The target was a carrier domain-containing protein from Corynebacterium, and the sequence used may represent a single domain of it.

Target sequence: MELSQRLNLGDLGKLVDAPSTDTSTESEGTDAFSRLAALIERITGEKDGVHRESRLSDVDVSSLDRVELAIRIEDEFGARVTEQIYDEYDTVGQLAEYLEEHQ

Starting nanobody (VHH) sequence: EVQLVESGGGLVQAGGSLRLSCAASGFTSSIYVRTWYRQAPGKEREWVAAITSGGILWYADSVKGRFTISRDNSKNTVYLQMNSLKPEDTAVYYCNVKELYPHYGGENYWGQGTQVTVSS

Folding the sequences together gives this model.
């Protein structure tokens, strides 16, 4: 059997060789994105759904959840978040950049 | 225990104004949201305006430009100034406080409500 016919076994190995997903939820990173993602996940109750490209609407943050998020951000980062800030910084990654600049 | 007392409701003609008050006692968290909700007969309760412990103001689209939430921390009281009232603003208005805990959602407390009736 040639090496190319062993690709089926290698394909299974590639599927099981995927890097482990981040399962540590107590590890709040020191960077603004990781800290912000943790707050969002606590509010929504969902894990591993928040990426830098995520919009708050895409991760099921309701309008009243946005009010709770804003106060938790103020507590965590010391930054004020208004309705206009949510409009200007459309993704979680963009909001995290705003928070880094306004700590 | 947390206690909330609304006042200031009543009957008013369309285009008129009312000011609601919600005096609170007993909550101890430094992180909280104070919110006005309303519920018209046969409809779901909806939020109207909120003020955070940090003083940031939030409004539902249906009331922007007409309603103003404010607070007096020395009295633990929030207010809802309602101007340019319409018959569709007729509802029981409830105040709420949500105390926020660091690793959990929080605890909600409700007042008994005050009736606002706007006649055409």
């Amino acid at each position: 059997m040639e090496l190319s016919q062993r690709l089926n076994l290698g394909d299974l190995g590639k599927l099981v060789d995927a890097p482990s997903t981040d399962t540590s939820t107590e590890s709040e990173g020191t960077d603004a994105f990781s800290r912000l993602a943790a707050l969002i996940e606590r509010i929504t109750g969902e894990k591993d759904g928040v990426h830098r490209e995520s919009r708050l609407s895409d991760v099921d943050v309701s309008s009243l959840d946005r009010v709770e998020l804003a106060i938790r951000i103020e507590d965590e980062f010391g930054a004020r978040v208004t309705e206009q800030i949510y409009d200007e910084y459309d993704t979680v990654g963009q909001l995290a950049e705003y928070l880094e600049e306004h700590q | 225990e947390v206690q909330l007392v609304e006042s200031g409701g009543g009957l008013v003609q369309a285009g008129g104004s009312l000011r609601l008050s919600c005096a609170a006692s007993g909550f101890t968290s430094s992180i909280y949201v104070r919110t006005w909700y309303r519920q018209a007969p046969g409809k779901e309760r909806e939020w109207v305006a909120a003020i955070t412990s940090g003083g940031i103001l939030w409004y539902a689209d249906s009331v922007k430009g007409r309603f103003t939430i404010s607070r007096d921390n020395s009295k633990n009281t929030v207010y809802l100034q309602m101007n340019s009232l319409k018959p569709e603003d007729t509802a029981v208005y409830y105040c709420n406080v949500k105390e926020l805990y660091p690793h959990y959602g929080g605890e909600n407390y409700w007042g008994q409500g005050t009736q606002v009736t706007v006649s055409s």

The site was largely helical. Target residues Leu64, Val67, Ala70, Ile71 and Tyr86 offered hydrophobic surface amid the charges of Glu68, Arg72, Asp75 and Glu83, with Arg80 to Thr82 forming an adjoining loop. Numbering is sequential along each chain and follows no antibody scheme. All structures and binding outcomes here were computed, and none was measured in an assay. Each mutant was made from, and compared with, the best design so far, called the current lead.

## Gly55 to Leu

Changing Gly55 to Leu in CDR2 was predicted to be tolerated. Like glycine, leucine only grazed target Arg80, so the added bulk found little use. The starting design remained the current lead.

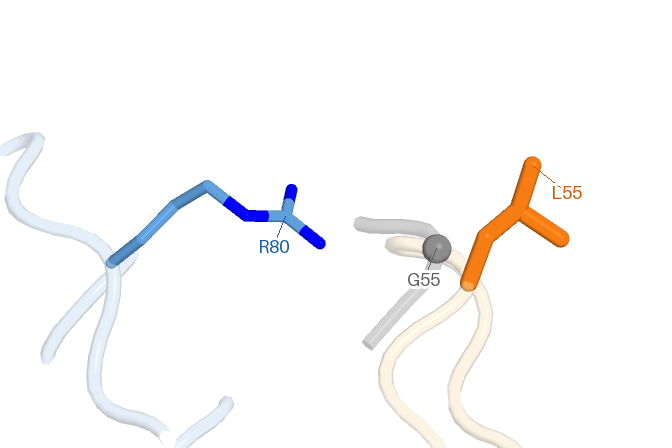
Gly55 to Leu near target Arg80, with the old side chain gray, the new one orange and target residues blue. Each close-up shows one of several predicted models, with close polar atoms joined by dashes; the text counts only contacts that most of the models share.

## Ile31 to Tyr

With Ile31 to Tyr in CDR1, the modelled interaction was about as strong as before. Isoleucine had rested against target Ile71 and Asp75, whereas tyrosine made no persistent contact, suggesting that this packing was dispensable. The edit was not kept.

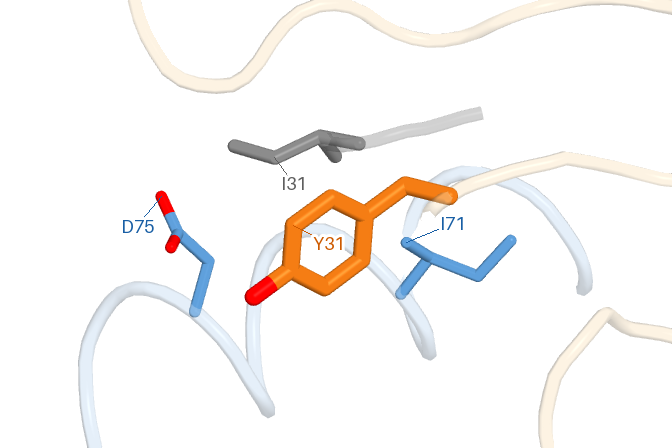
Ile31 to Tyr, with target Ile71 and Asp75.

## Ile56 to Glu

The CDR2 mutant Ile56 to Glu was expected to bind about as well as the current lead. Isoleucine had packed against target Arg80 and Thr82. Glutamate added a salt bridge to Arg80 but gave up Thr82, while binder Ile31 lost target Ile71. Gain and loss may have cancelled, and isoleucine stayed.

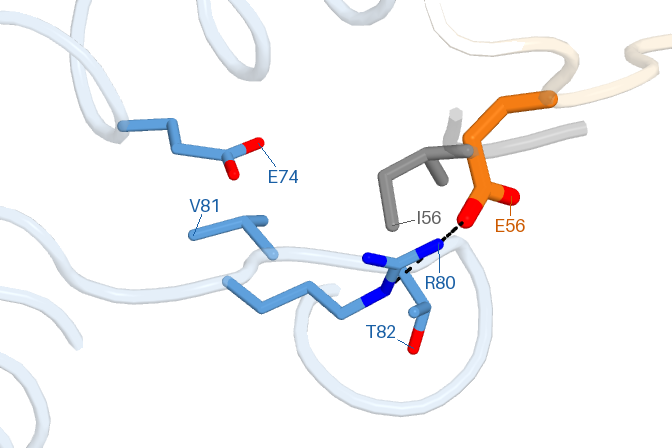
Ile56 to Glu beside target Arg80, Val81 and Thr82.

## Ala50 to Ile

Ala50 to Ile, in CDR2, left predicted binding essentially unchanged. Isoleucine packed against target Val67, which alanine had scarcely reached, but binder Ile31 lost target Ile71, binder Trp58 lost target Ala70, and CDR3 rearranged its contacts. The edit was set aside.

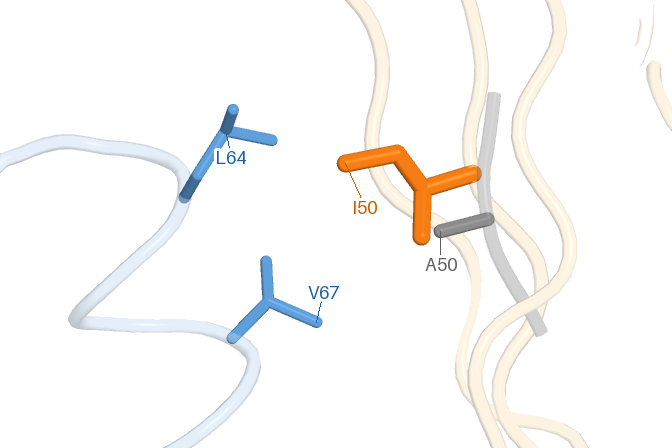
Ala50 to Ile, with target Leu64 and Val67.

## Ala50 to Met

Ala50 to Met was likewise predicted to be tolerated. The longer side chain reached target Leu64 as well as Val67, though binder Ile31 again parted from target Ile71. The position apparently had room for larger hydrophobic residues without rewarding them, and alanine was retained.

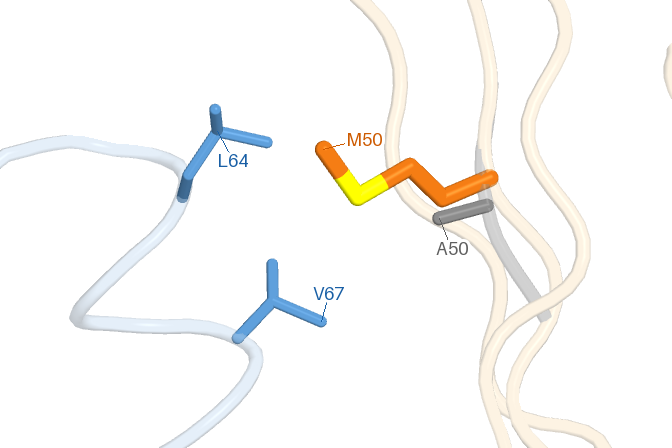
Ala50 to Met, with target Leu64 and Val67.

## Val33 to Ile

The modelled interaction got stronger with Val33 to Ile in CDR1. Valine had lain against target Val67 and Ile71; isoleucine lay against Val67 and Glu68, and binder Thr35 now met target Leu64. The extra carbon plausibly improved the fit along the helix while keeping the contact nonpolar. This mutant became the current lead.

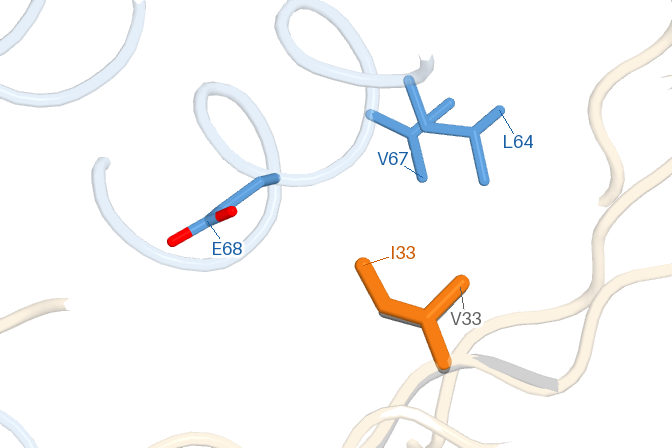
Val33 to Ile near target Leu64, Val67 and Glu68, with the old binder laid onto the new pose.

## Pro102 to Val

Pro102 to Val in CDR3 gave what was expected to be a weaker binder. Proline had brushed target Arg72, and valine brushed Asp75 instead. Binder Trp58 gained target Val81, while binder Thr35 lost target Leu64. These small changes offered no clear explanation, though proline's rigid ring may have helped shape the loop. Proline stayed.

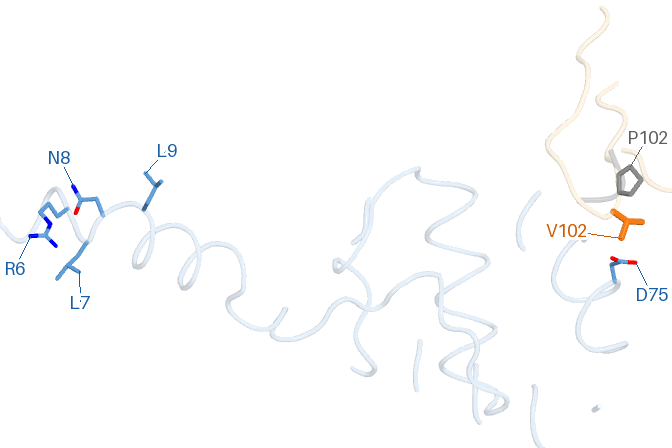
Pro102 to Val, with target Asp75 and the stretch from Arg6 to Leu9.

## Ile33 to Glu

Ile33 to Glu was predicted to be damaging. Glutamate kept isoleucine's contacts with target Val67 and Glu68 and added Ile71, but brought its negative charge close to that of Glu68, and the pose shifted. Repulsion and the cost of placing a carboxylate against hydrophobic residues probably outweighed the extra packing. The edit was dropped.

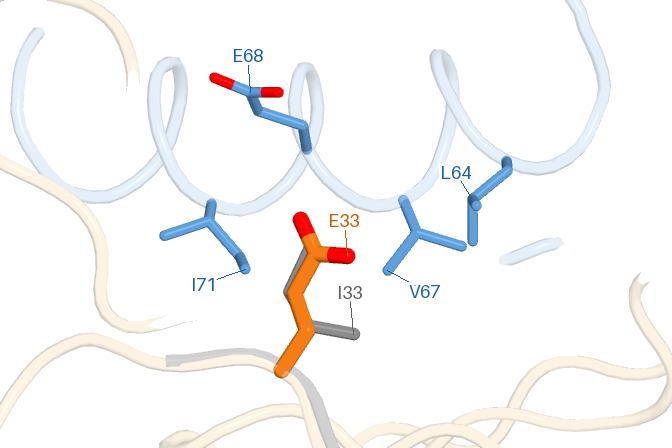
Ile33 to Glu among target Leu64, Val67, Glu68 and Ile71, with the old binder laid onto the new pose.

## Tyr101 to Ile

After Tyr101 to Ile in CDR3, modelled binding was much the same. The backbone hydrogen bond to target Arg72 dwindled to a glancing contact, and in the shifted pose binder Trp47 gained a hydrogen bond to target Ser63, perhaps in compensation. The current lead kept its tyrosine.

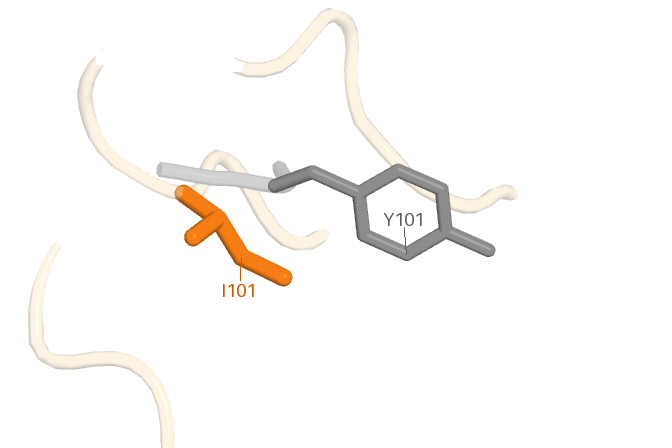
Tyr101 to Ile, with no target residue close enough to be drawn.

## Trp58 to Phe

Trp58 to Phe in CDR2 was predicted to be advantageous. Phenylalanine preserved tryptophan's packing against target Val67, Ala70, Glu83 and Tyr86, giving up Thr82. Binder Trp47 gained a hydrogen bond to target Ser63, and binder Ala50 and Ile56 gained target Val67 and Val81, respectively, although binder Thr35 lost target Leu64. The smaller ring may have let its neighbours settle closer. This mutant, which also carried Ile33, became the current lead.

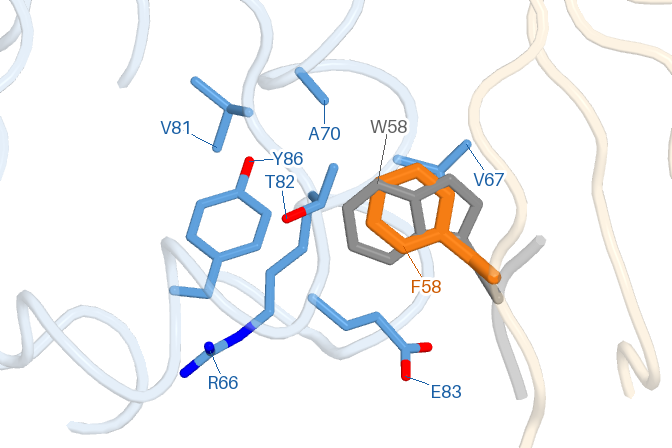
Trp58 to Phe among target Val67, Ala70, Thr82, Glu83 and Tyr86.

## Leu100 to Lys

With Leu100 to Lys in CDR3, the modelled interaction got much weaker. Leucine had packed against target Glu68, Ile71 and Arg72; lysine exchanged all this for a salt bridge to Asp75. The pose shifted, and binder Tyr37, Tyr101 and Tyr104 lost target Leu64, Arg72 and Arg42, respectively. Leucine, which was retained, appeared to seat the loop in a way the ion pair could not, since even charged target residues offer hydrocarbon stems for packing.

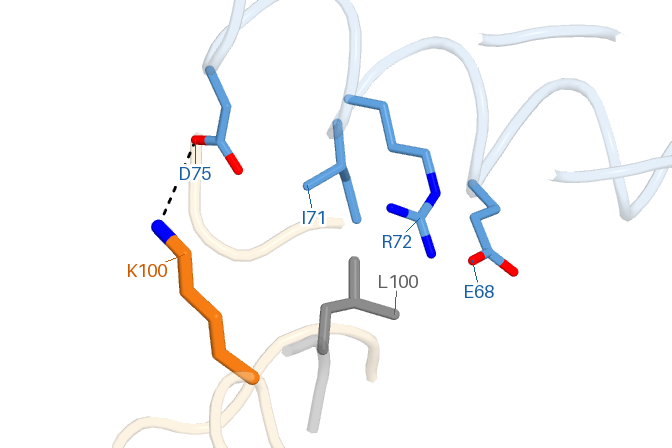
Leu100 to Lys, with target Glu68, Ile71, Arg72 and Asp75.

## Phe58 to Met

The mutant Phe58 to Met was expected to be a weaker binder. Methionine still touched target Val67, Glu83 and Tyr86, and traded Ala70 for Arg66 and Thr82, while binder Ile56 lost target Val81 and Thr82. A flexible chain seemed to fill this hollow less well than a flat ring, and phenylalanine stayed.

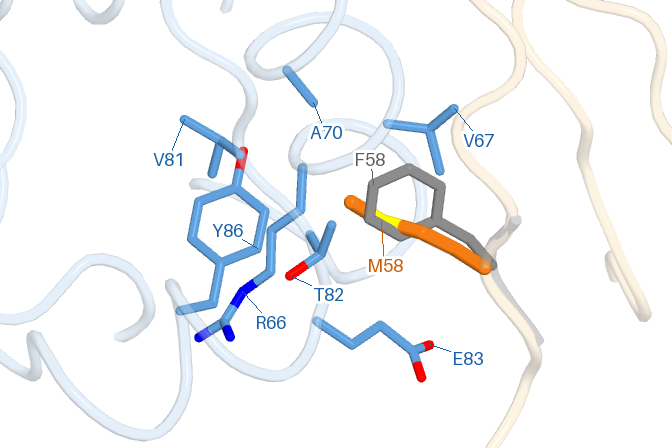
Phe58 to Met among target Arg66, Val67, Ala70, Thr82, Glu83 and Tyr86.

## Ser53 to Asn

Ser53 to Asn in CDR2 weakened the modelled interaction. Serine had only skimmed target Ile71, whereas asparagine packed against it. The added contact may have been costly because it pressed a polar amide onto a hydrophobic side chain. The edit was not carried forward.

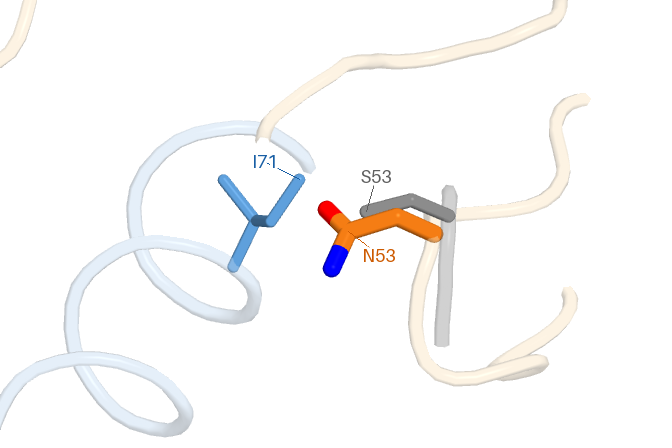
Ser53 to Asn beside target Ile71.

## Ser29 to Ala

Ser29 to Ala in CDR1 yielded a mutant expected to be a stronger binder. Neither residue made lasting contact with the target, and the only change elsewhere was that binder Leu100 lost target Ile71, so the contacts did not explain the gain. Ala29 joined Ile33 and Phe58 in the current lead.

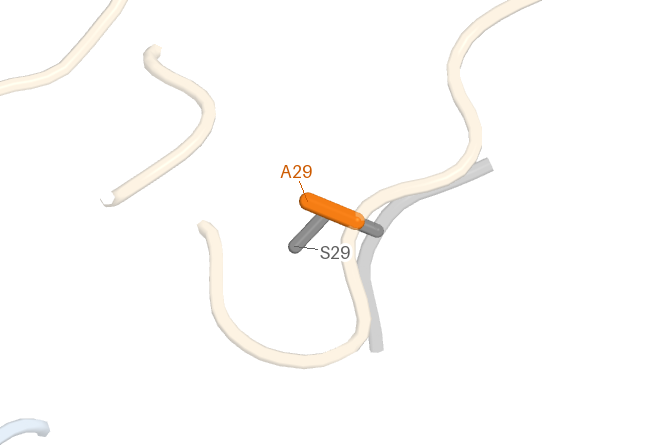
Ser29 to Ala, with no target residue near enough to be shown.

## Gly105 to Pro

In CDR3, Gly105 to Pro was predicted to be tolerated. Glycine's backbone hydrogen bond to target Arg72 disappeared, but the backbone of binder Tyr104 formed one instead, and binder His103 bonded to target Arg42. These gains may have offset the losses, which included Tyr104's packing on that same Arg42. The current lead was unchanged.

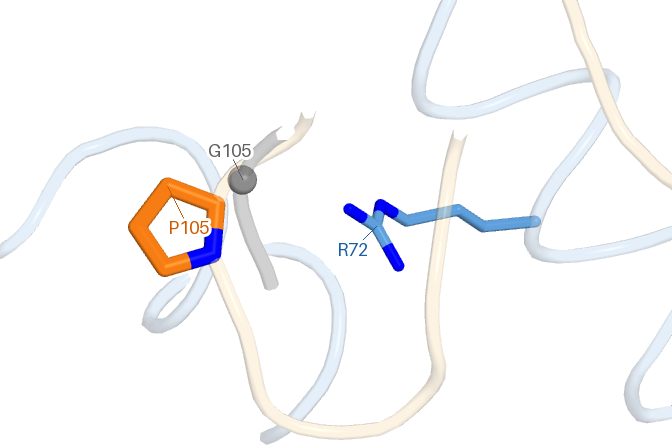
Gly105 to Pro near target Arg72.

## Gly105 to Asp

Gly105 to Asp made no appreciable difference to predicted binding. The backbone bond to target Arg72 was again lost, and aspartate merely grazed Arg42 and Arg72, forming no salt bridge. The backbones of binder Tyr101 and Pro102 bonded to target Arg42, suggesting that the loop had interchangeable ways of engaging these arginines. Glycine was kept.

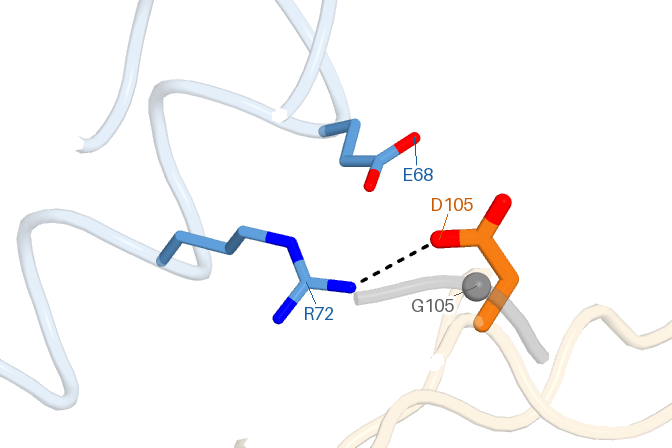
Gly105 to Asp near target Glu68 and Arg72, with the old binder laid onto the new pose.

## Phe58 to Lys

Phe58 to Lys was predicted to be severely damaging. Of phenylalanine's partners, lysine retained only target Val67, and it formed no salt bridge with Glu83. The pose shifted, and binder Ile33, Tyr37 and Trp47 lost their contacts with target Val67, Leu64 and Ser63, respectively. A flexible, charged chain apparently could not replace the ring as an anchor, and the edit was discarded.

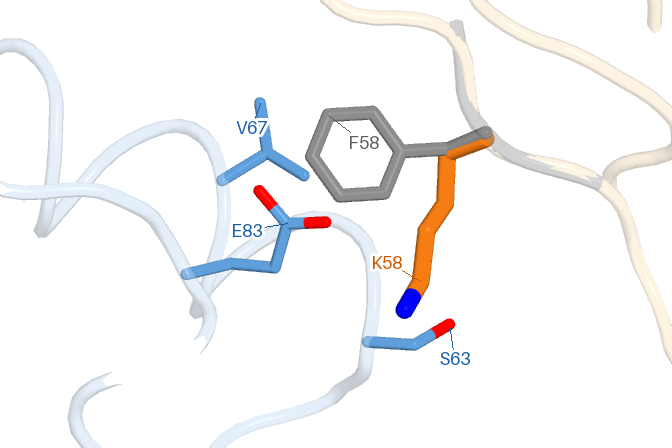
Phe58 to Lys, with target Ser63, Val67 and Glu83 and the old binder laid onto the new pose.

## The resulting design and the target's preferences

The best design overall combined Ser29 to Ala, Val33 to Ile and Trp58 to Phe. It was expected to be a much stronger binder than the starting nanobody, and its interface was modelled with confidence.

Final sequence: EVQLVESGGGLVQAGGSLRLSCAASGFTASIYIRTWYRQAPGKEREWVAAITSGGILFYADSVKGRFTISRDNSKNTVYLQMNSLKPEDTAVYYCNVKELYPHYGGENYWGQGTQVTVSS

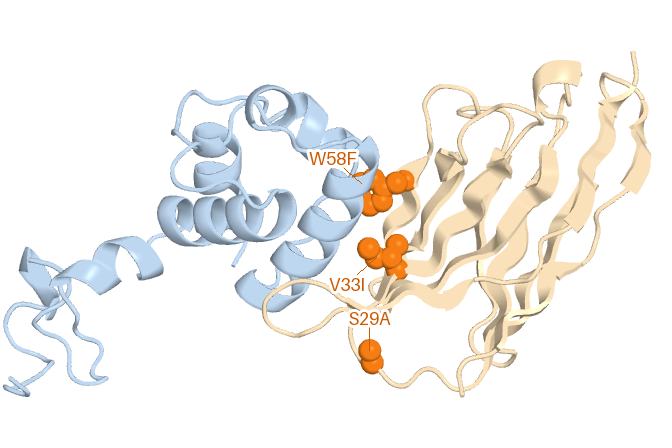
The whole final complex, with the target pale blue, the binder pale orange and side chains that differ from the start as orange spheres.

The predictions favored an interface carried by nonpolar side chains at binder positions 33, 58 and 100. Position 58 did best with a compact aromatic ring against target Val67, Ala70, Glu83 and Tyr86, phenylalanine surpassing tryptophan, methionine and especially lysine. Position 33 preferred isoleucine against target Val67, Glu68 and Ile71, and position 100 strongly preferred leucine to lysine beside target Glu68 and Arg72. Around these, binder Tyr37 and Trp47 covered target Leu64, and binder Lys64 and Lys98 paired with target Glu83 and Glu68, although none of them was varied.

The models also favored binder Ala29, Ser53 and Pro102 over the alternatives tried, for less certain reasons, while positions 31, 50, 55, 56, 101 and 105 accepted edits without gain. The changes they argued against were placing an acid beside target Glu68, pressing a polar group onto target Ile71, and above all replacing a well-packed hydrophobic side chain at binder position 58 or 100 with a charged one, even where a salt bridge resulted.